# Trial notes: a minibinder against a DinB family protein

The target is a DinB family protein from a Chloroflexota bacterium.

Target sequence: MSERKEALRSHMELQHAASWAVLEGLKESDMSVEVYSAVEGTWTVKDLIGHLADGERGNLGQAQRLVAGEQTVPPDFDLDRWNRGAVRKAANRSSAELLTTIADSYSRALSFLESLDDMDLDKVGLHSSGAMMTTEDFLSRMVDHRLQHVTDIQAALG

Starting design, a 63-residue minibinder: MTEPVTPEEFRAAIDRLAERHGDDPIVANFVRNIRKVERSGNQSEIQWYGIALRRALREKEAA

The two are predicted to dock like this:
Amino acid sequence: MSERKEALRSHMELQHAASWAVLEGLKESDMSVEVYSAVEGTWTVKDLIGHLADGERGNLGQAQRLVAGEQTVPPDFDLDRWNRGAVRKAANRSSAELLTTIADSYSRALSFLESLDDMDLDKVGLHSSGAMMTTEDFLSRMVDHRLQHVTDIQAALG
Amino acid sequence: MTEPVTPEEFRAAIDRLAERHGDDPIVANFVRNIRKVERSGNQSEIQWYGIALRRALREKEAA
């Protein structure tokens, strides 16, 4: 494994471990706690877990398509509409099921990284956010984005 | 090494990208997402999108 791949793997493992410790300690009573308030609605802890579950799976799929030379997302991808759908779908799934989805996507992301060379990590493609990102950015985004939201969950639970 | 994005830089960069490159549907979609993030006040997302915005401007204006 190249020094670059080792550094990325270590980063992913560190961010995962930190955020996962918080997620696995959540209680059912925490799920309804409001984390964000916005003019257009509120996001609870469960809404965020649902967002993370679908977002991380989607992000990995985009990275896999990028390396394969395929279109990651359409140019007109509507992230806001997709996120609203993810939250609605999460309402019908248990928190345990959503956490299992997150853990599975993470395990697959590490296996995917092991299959790559450094040239693969430099490939650039369209991310669902509208940003142009490298394969390395796609993988680091999965864990960095999760830790950011988990930190906000911790702050909300006080 | 990535410096934090100031609110002034964030707003100026959004406006620049929209004005100069908004005919590109990818840019238009990105700008729409950025403006929603700005309105939300989520500082973690604002910083992430600010860094991505710097990259987008660099790439579009280097071409």

Structures and outcomes alike are computed, not measured; the effects described are what a structure prediction model expects, and real binding may differ.

## 1. I26V

The starting design serves as the first reference. Ile26 sits on the binder's second helix, and the mutation to Val trims one carbon from a greasy, branched side chain. The model does not place the reference on the target with confidence, so there are no dependable contacts to list for Ile26.

As a result of I26V, predicted affinity toward the target is neither gained nor lost. The reference stays as it is. Val26 has no reliable placement either. The similar size and character of the two side chains probably explain the small effect.

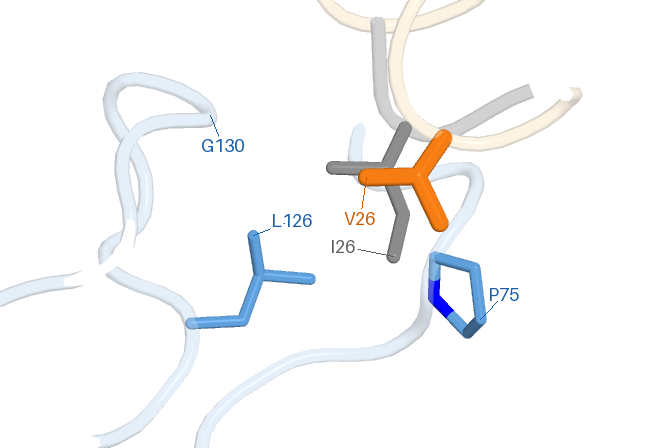
Close-up of I26V, with the old side chain in gray, the new one in orange and the target's residues, including Pro75 and Leu126, in blue. In every panel, a dashed line is a polar contact in that particular model; the text counts only contacts that most of the models share.

## 2. N33Q with R55Y

Two mutations arrive together. On helix 2, N33Q lengthens a side chain but keeps its amide. On helix 3, R55Y swaps a positive charge for an aromatic ring with a hydroxyl. The reference's pose is still too uncertain to say what either old residue touches.

After N33Q and R55Y, the binder is predicted to hold on to the target more loosely than the reference does, so the pair is dropped. The new pose is equally uncertain. The contacts give no explanation, and the loss cannot be assigned to one mutation or the other.

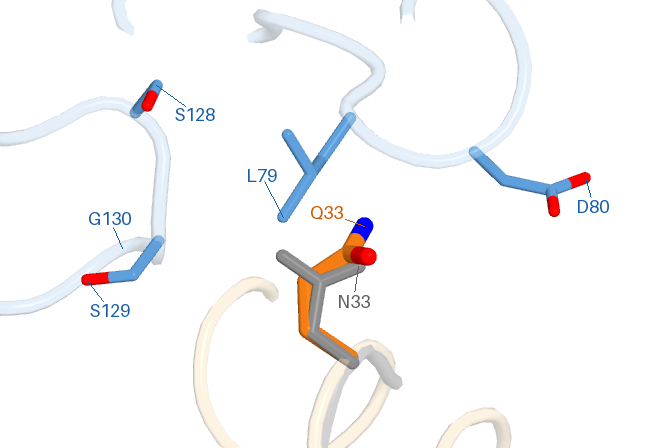
Close-up of N33Q, with target residues including Leu79, Asp80 and Ser129.

## 3. F30Y

Phe30 lies on helix 2. Changing it to Tyr keeps the ring and adds a polar hydroxyl at its tip. What Phe30 touches in the reference cannot yet be read with any certainty.

Annotation for the binder: F30Y is predicted to make it bind the target worse. The reference keeps Phe30. Tyr30 has no trustworthy contacts, but one possible reason is that the added hydroxyl is unwelcome where a purely greasy ring would do.

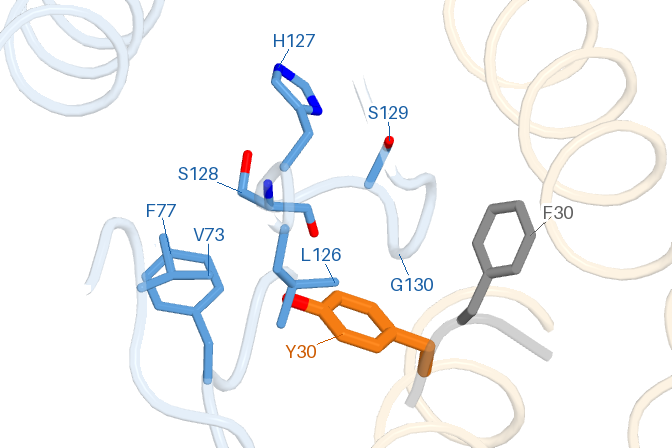
Close-up of F30Y, with target residues including Phe77, Leu126 and Gly130.

## 4. R32Y

Arg32, also on helix 2, is long and positively charged. Tyr replaces that charge with a polar aromatic ring. No contact of Arg32 is established in the reference.

For binding to the target, R32Y is predicted to be neutral, and the reference does not change. Tyr32 cannot be placed confidently, so the structure offers no reason beyond the hint that this charge is not essential.

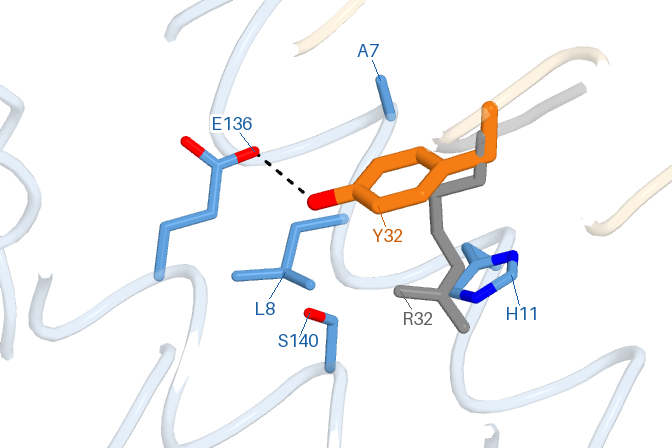
Close-up of R32Y, the old binder laid onto the new pose, with target residues including His11, Glu136 and Ser140.

## 5. N33E

Position 33 comes up again, this time alone. Glu is longer than Asn and carries a negative charge in place of a neutral amide. The contacts of Asn33 remain unresolved in the reference.

As a result of N33E, predicted affinity toward the target is lost, and Asn33 stays. The new pose is no clearer than the old. The added negative charge may be the problem, since the target has acidic residues, but the contacts cannot confirm it.

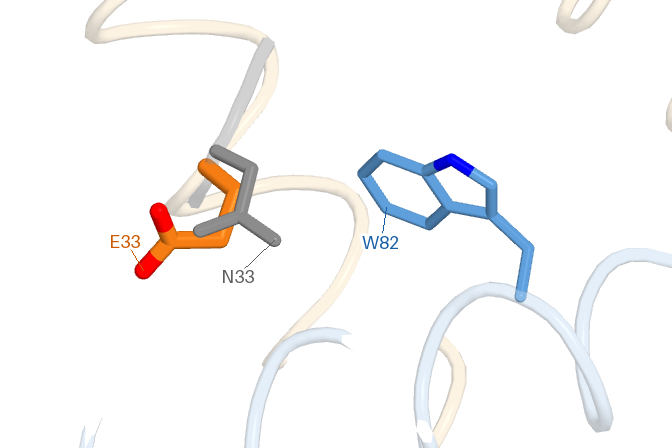
Close-up of N33E, the old binder laid onto the new pose, with the target's Trp82.

## 6. I26F with E45I

I26F puts a bulky ring on helix 2 in place of a branched aliphatic chain. E45I, near the start of helix 3, exchanges a negative charge for a greasy side chain. Neither old residue has a contact that can be trusted in the reference.

After I26F and E45I, the binder is predicted to hold on to the target more loosely than the reference does. Both mutations are set aside. The uncertain pose explains nothing here, and the two were not tested separately, so the blame stays shared.

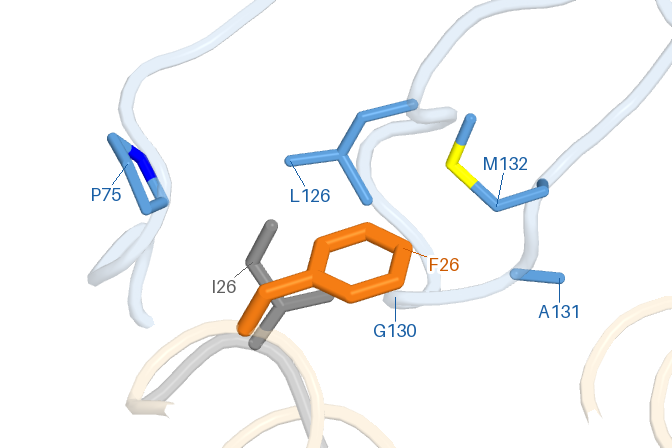
Close-up of I26F, with target residues including Pro75, Leu126 and Met132.

## 7. A52V

Ala52 is a small residue on helix 3. Val adds a little greasy bulk. The model gives no firm contact for Ala52.

Annotation for the binder: A52V is predicted to make it bind the target no differently. The reference keeps Ala52. Val52 is not confidently placed either; perhaps the added bulk is too modest to matter.

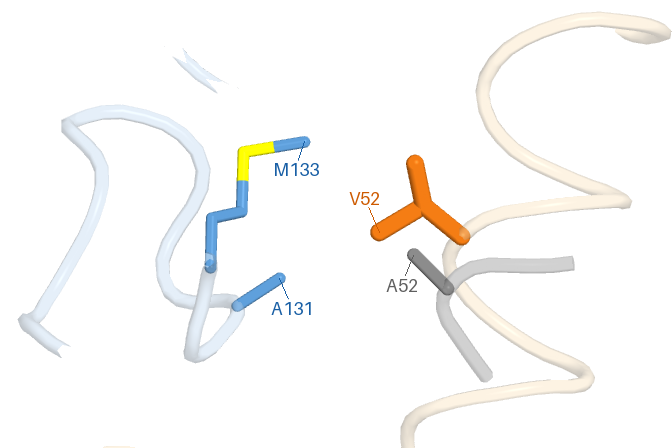
Close-up of A52V, with the target's Ala131 and Met133.

## 8. R32F

Back at position 32, Phe removes the positive charge as Tyr did, but without a hydroxyl. Arg32 still has no settled partner on the target.

For binding to the target, R32F is predicted to be detrimental, so Arg32 remains. Phe32 has no dependable pose. Since Tyr is tolerated here, the trouble may lie in a fully greasy ring at a site that prefers some polarity.

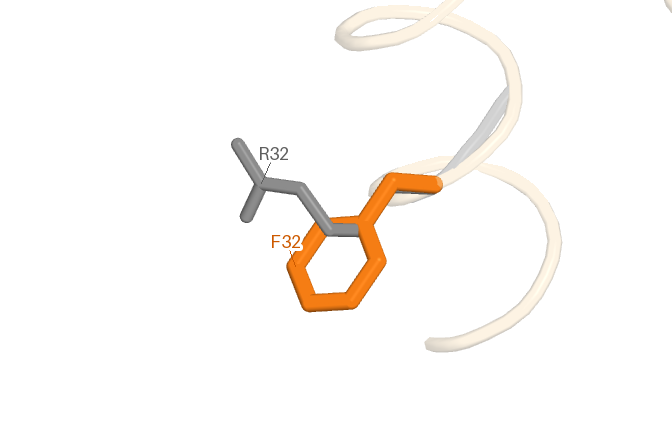
Close-up of R32F, the old binder laid onto the new pose, with no target residue close enough to be drawn.

## 9. A52F

Position 52 now receives a much larger change: Phe in place of Ala, a broad aromatic ring where there was a single methyl group. As before, Ala52 has no contact that can be relied on.

As a result of A52F, predicted affinity toward the target is gained, and this design becomes the new reference. Phe52 now rests against the target's Ala131, Met133 and Asp137. A likely reason is that the ring reaches a greasy surface that the smaller Ala and Val could not cover well.

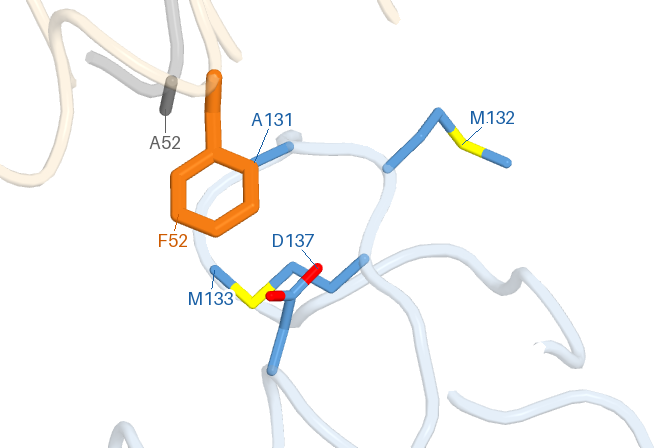
Close-up of A52F, with target residues including Ala131, Met133 and Asp137.

## 10. Y49R

Tyr49 is on helix 3. In the reference it lies against the target's Ser129 and hydrogen-bonds to the target's Arg141. Arg in its place brings length and a positive charge but no ring.

After Y49R, the binder is predicted to hold on to the target more loosely than the reference does. Tyr49 is retained. The confident placement disappears, leaving no contacts for Arg49. Two positive charges, the new one and the target's Arg141, would be expected to repel.

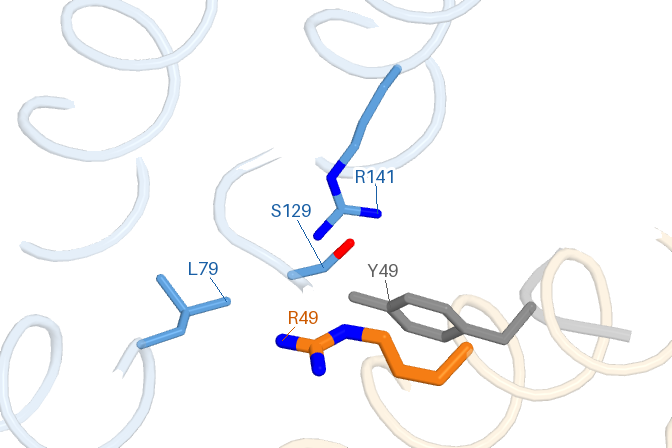
Close-up of Y49R, with the target's Leu79, Ser129 and Arg141.

## 11. S44F

Ser44, at the start of helix 3, is small and polar and lies against the target's Gln148. Phe gives it a large aromatic ring.

Annotation for the binder: S44F is predicted to make it bind the target far better. It is carried forward as the new reference. Phe44 keeps Gln148 and adds Asp144 and His145. Elsewhere, the binder's Ser40 now meets Val39 and its Trp48 meets Ser140. The wider ring probably buries more of the target's surface than Ser could.

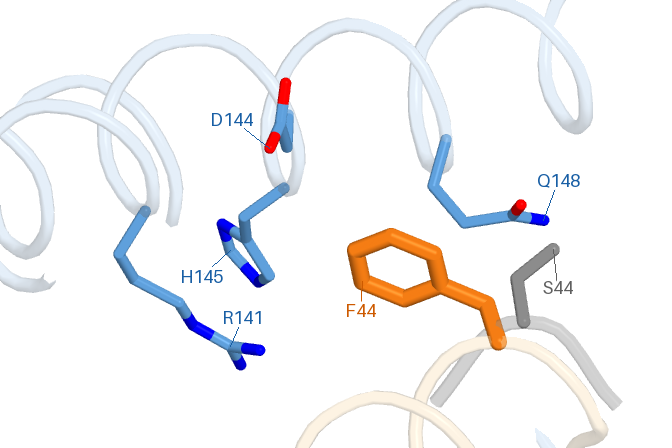
Close-up of S44F, with the target's Arg141, Asp144, His145 and Gln148.

## 12. I51K

Ile51 is on helix 3 and has no steady contact with the target. Lys replaces its greasy chain with a long, positively charged one.

For binding to the target, I51K is predicted to be neutral, and the reference is unchanged. Lys51 does form a salt bridge with the target's Asp137, but the binder's Trp48 loses its contact with Asp144. The gain and the loss may offset each other.

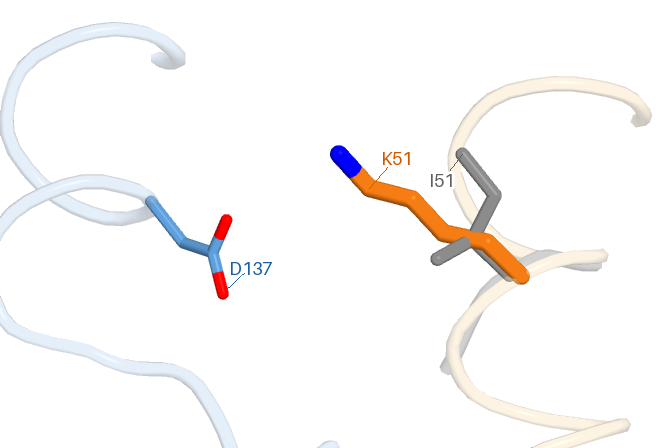
Close-up of I51K, with the target's Asp137.

## 13. S40Y

Ser40, near the end of helix 2, fits against the target's Ala38 and Val39. Tyr is far larger and brings a ring with a hydroxyl.

As a result of S40Y, much of the predicted affinity toward the target is lost, and Ser40 stays. Tyr40 still touches Ala38 but not Val39. The binder's Asn29 and Arg32 pick up new polar contacts, with Pro75's backbone and Asp78, while Trp48 loses Asp144 and Tyr49 loses Arg141. The likely cause is bulk: a large ring seems to disturb a close fit.

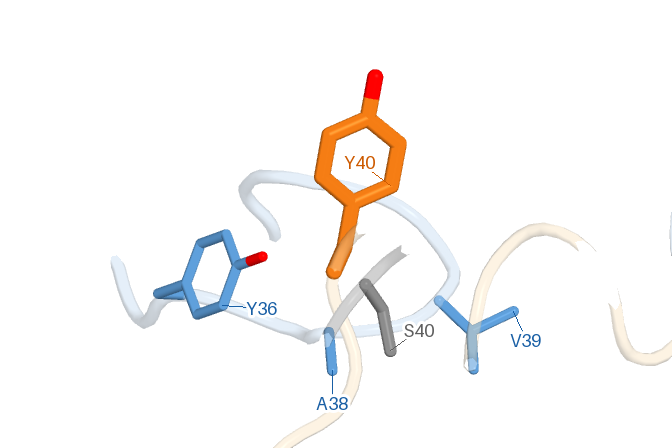
Close-up of S40Y, with the target's Tyr36, Ala38 and Val39.

## 14. F30L

Phe30 can now be placed: it lies against the target's Gly130 and Ala131. Leu stays greasy but gives up the flat aromatic ring.

After F30L, the binder is predicted to hold on to the target far more loosely than the reference does, so Phe30 remains. Leu30 touches the same two residues, yet contacts fail elsewhere: Ser40 with Val39, Trp48 with Asp144 and Tyr49 with Arg141. The smaller, non-aromatic side chain probably fills this site less well.

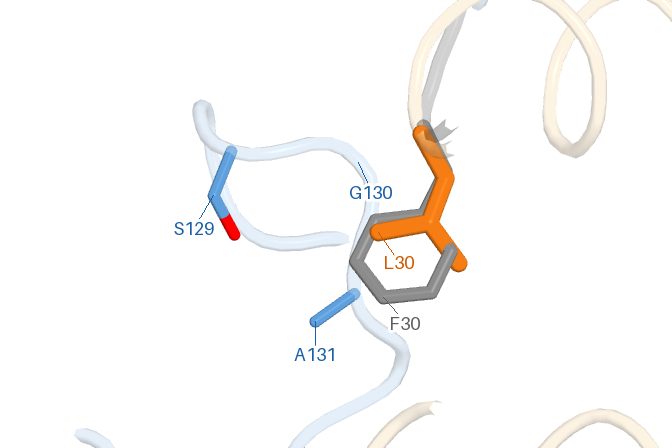
Close-up of F30L, with the target's Ser129, Gly130 and Ala131.

## 15. N29G

Asn29, on helix 2, uses its side chain to hydrogen-bond to the backbone of the target's Phe77. Gly has no side chain at all.

Annotation for the binder: N29G is predicted to make it bind the target worse. Asn29 is kept. Gly29 makes only a faint contact with Ser129, and although the binder's Asn33 now meets Leu79, that does not make up the difference. Losing the hydrogen bond is the likeliest reason.

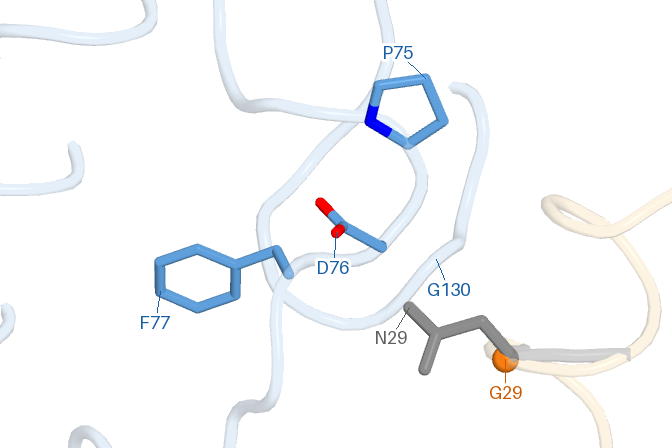
Close-up of N29G, with target residues including Pro75, Asp76 and Phe77.

## 16. P7L with P25I

Two prolines are replaced together. Pro7, on helix 1, has no steady contact with the target. Pro25, at the start of helix 2, makes only slight contact with the target's Pro75. P7L and P25I both bring in longer, greasy side chains.

For binding to the target, P7L with P25I is predicted to be beneficial, and the pair enters the new reference. Leu7 still has no steady contact, while Ile25 settles against Asp76. That contact may help, but the two mutations were never separated, so the credit stays undivided.

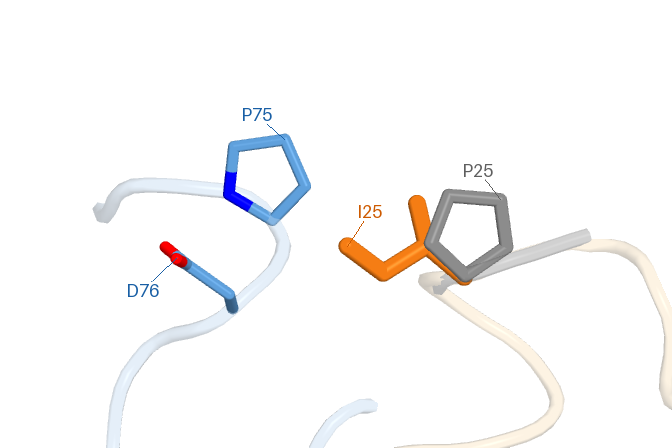
Close-up of P25I, with the target's Pro75 and Asp76.

## 17. F30W

Phe30 again lies against the target's Gly130 and Ala131. Trp keeps the aromatic character but is larger, with a second ring.

As a result of F30W, predicted affinity toward the target is lost, and Phe30 stays. Trp30 touches the same two residues, and the binder's Tyr49 gains Ala131. Since the contacts survive, they do not explain the loss; the extra size may simply fit poorly.

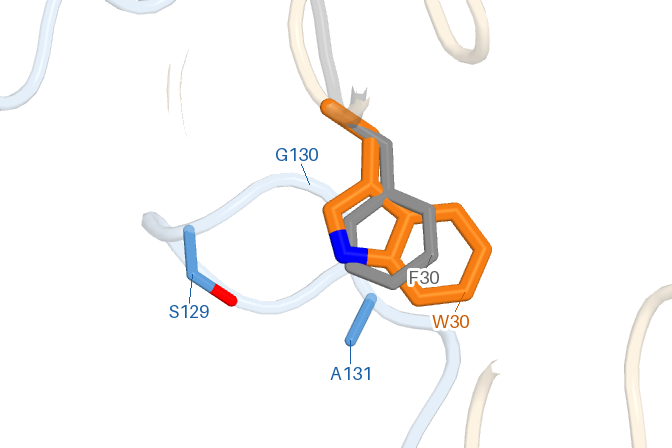
Close-up of F30W, with the target's Ser129, Gly130 and Ala131.

## The best design

The overall best is the design from trial 16, which carries A52F, S44F, P7L and P25I. It is predicted to bind far better than the starting design, in a confidently modelled pose.

Final design: MTEPVTLEEFRAAIDRLAERHGDDIIVANFVRNIRKVERSGNQFEIQWYGIFLRRALREKEAA

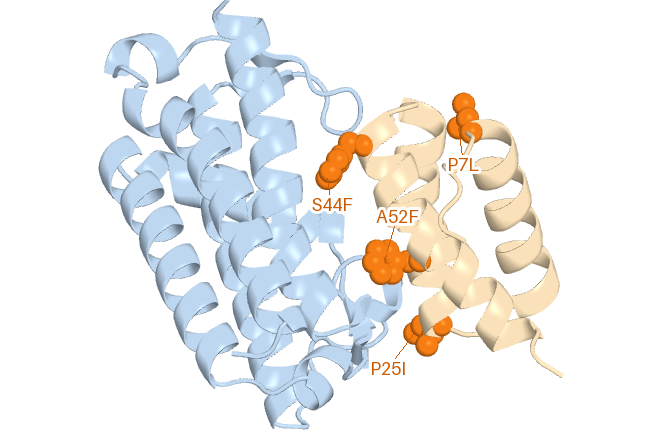
The whole final complex, target in pale blue and binder in pale orange, with the side chains that differ from the start as orange spheres.

## What this target wants from a binder

The predictions favor a binder that lays helices 2 and 3 against the target and puts aromatic rings at chosen points. On helix 3, position 44 favors Phe over Ser, beside Asp144, His145 and Gln148. Position 52 also favors Phe, against Ala131, Met133 and Asp137, while Val there brings no gain. Trp48 and Tyr49 complete this aromatic face, and Arg is disfavored at 49, close to the target's Arg141.

On helix 2, position 30 favors Phe specifically: Tyr, Leu and Trp all score as losses, so polarity, shape and size all seem to count. Position 40 favors a small residue such as Ser beside Ala38 and Val39, and a bulky Tyr is best avoided. Asn suits positions 29 and 33, where its side chain hydrogen-bonds to the backbone of Phe77 and Ser129 respectively. Gly at 29 and Glu at 33 are disfavored; Gln at 33 was tried only alongside R55Y, so its own effect is unknown.

Charge pairs appear at the edges of the final model: Lys36 with Asp80, Glu45 with Arg141 and Arg55 with Asp137. They make chemical sense, but no trial tests any of them alone. An extra salt bridge is no guarantee of improvement, as I51K shows. Greasy residues at 7 and 25 are favored as a pair, with the share of each unresolved.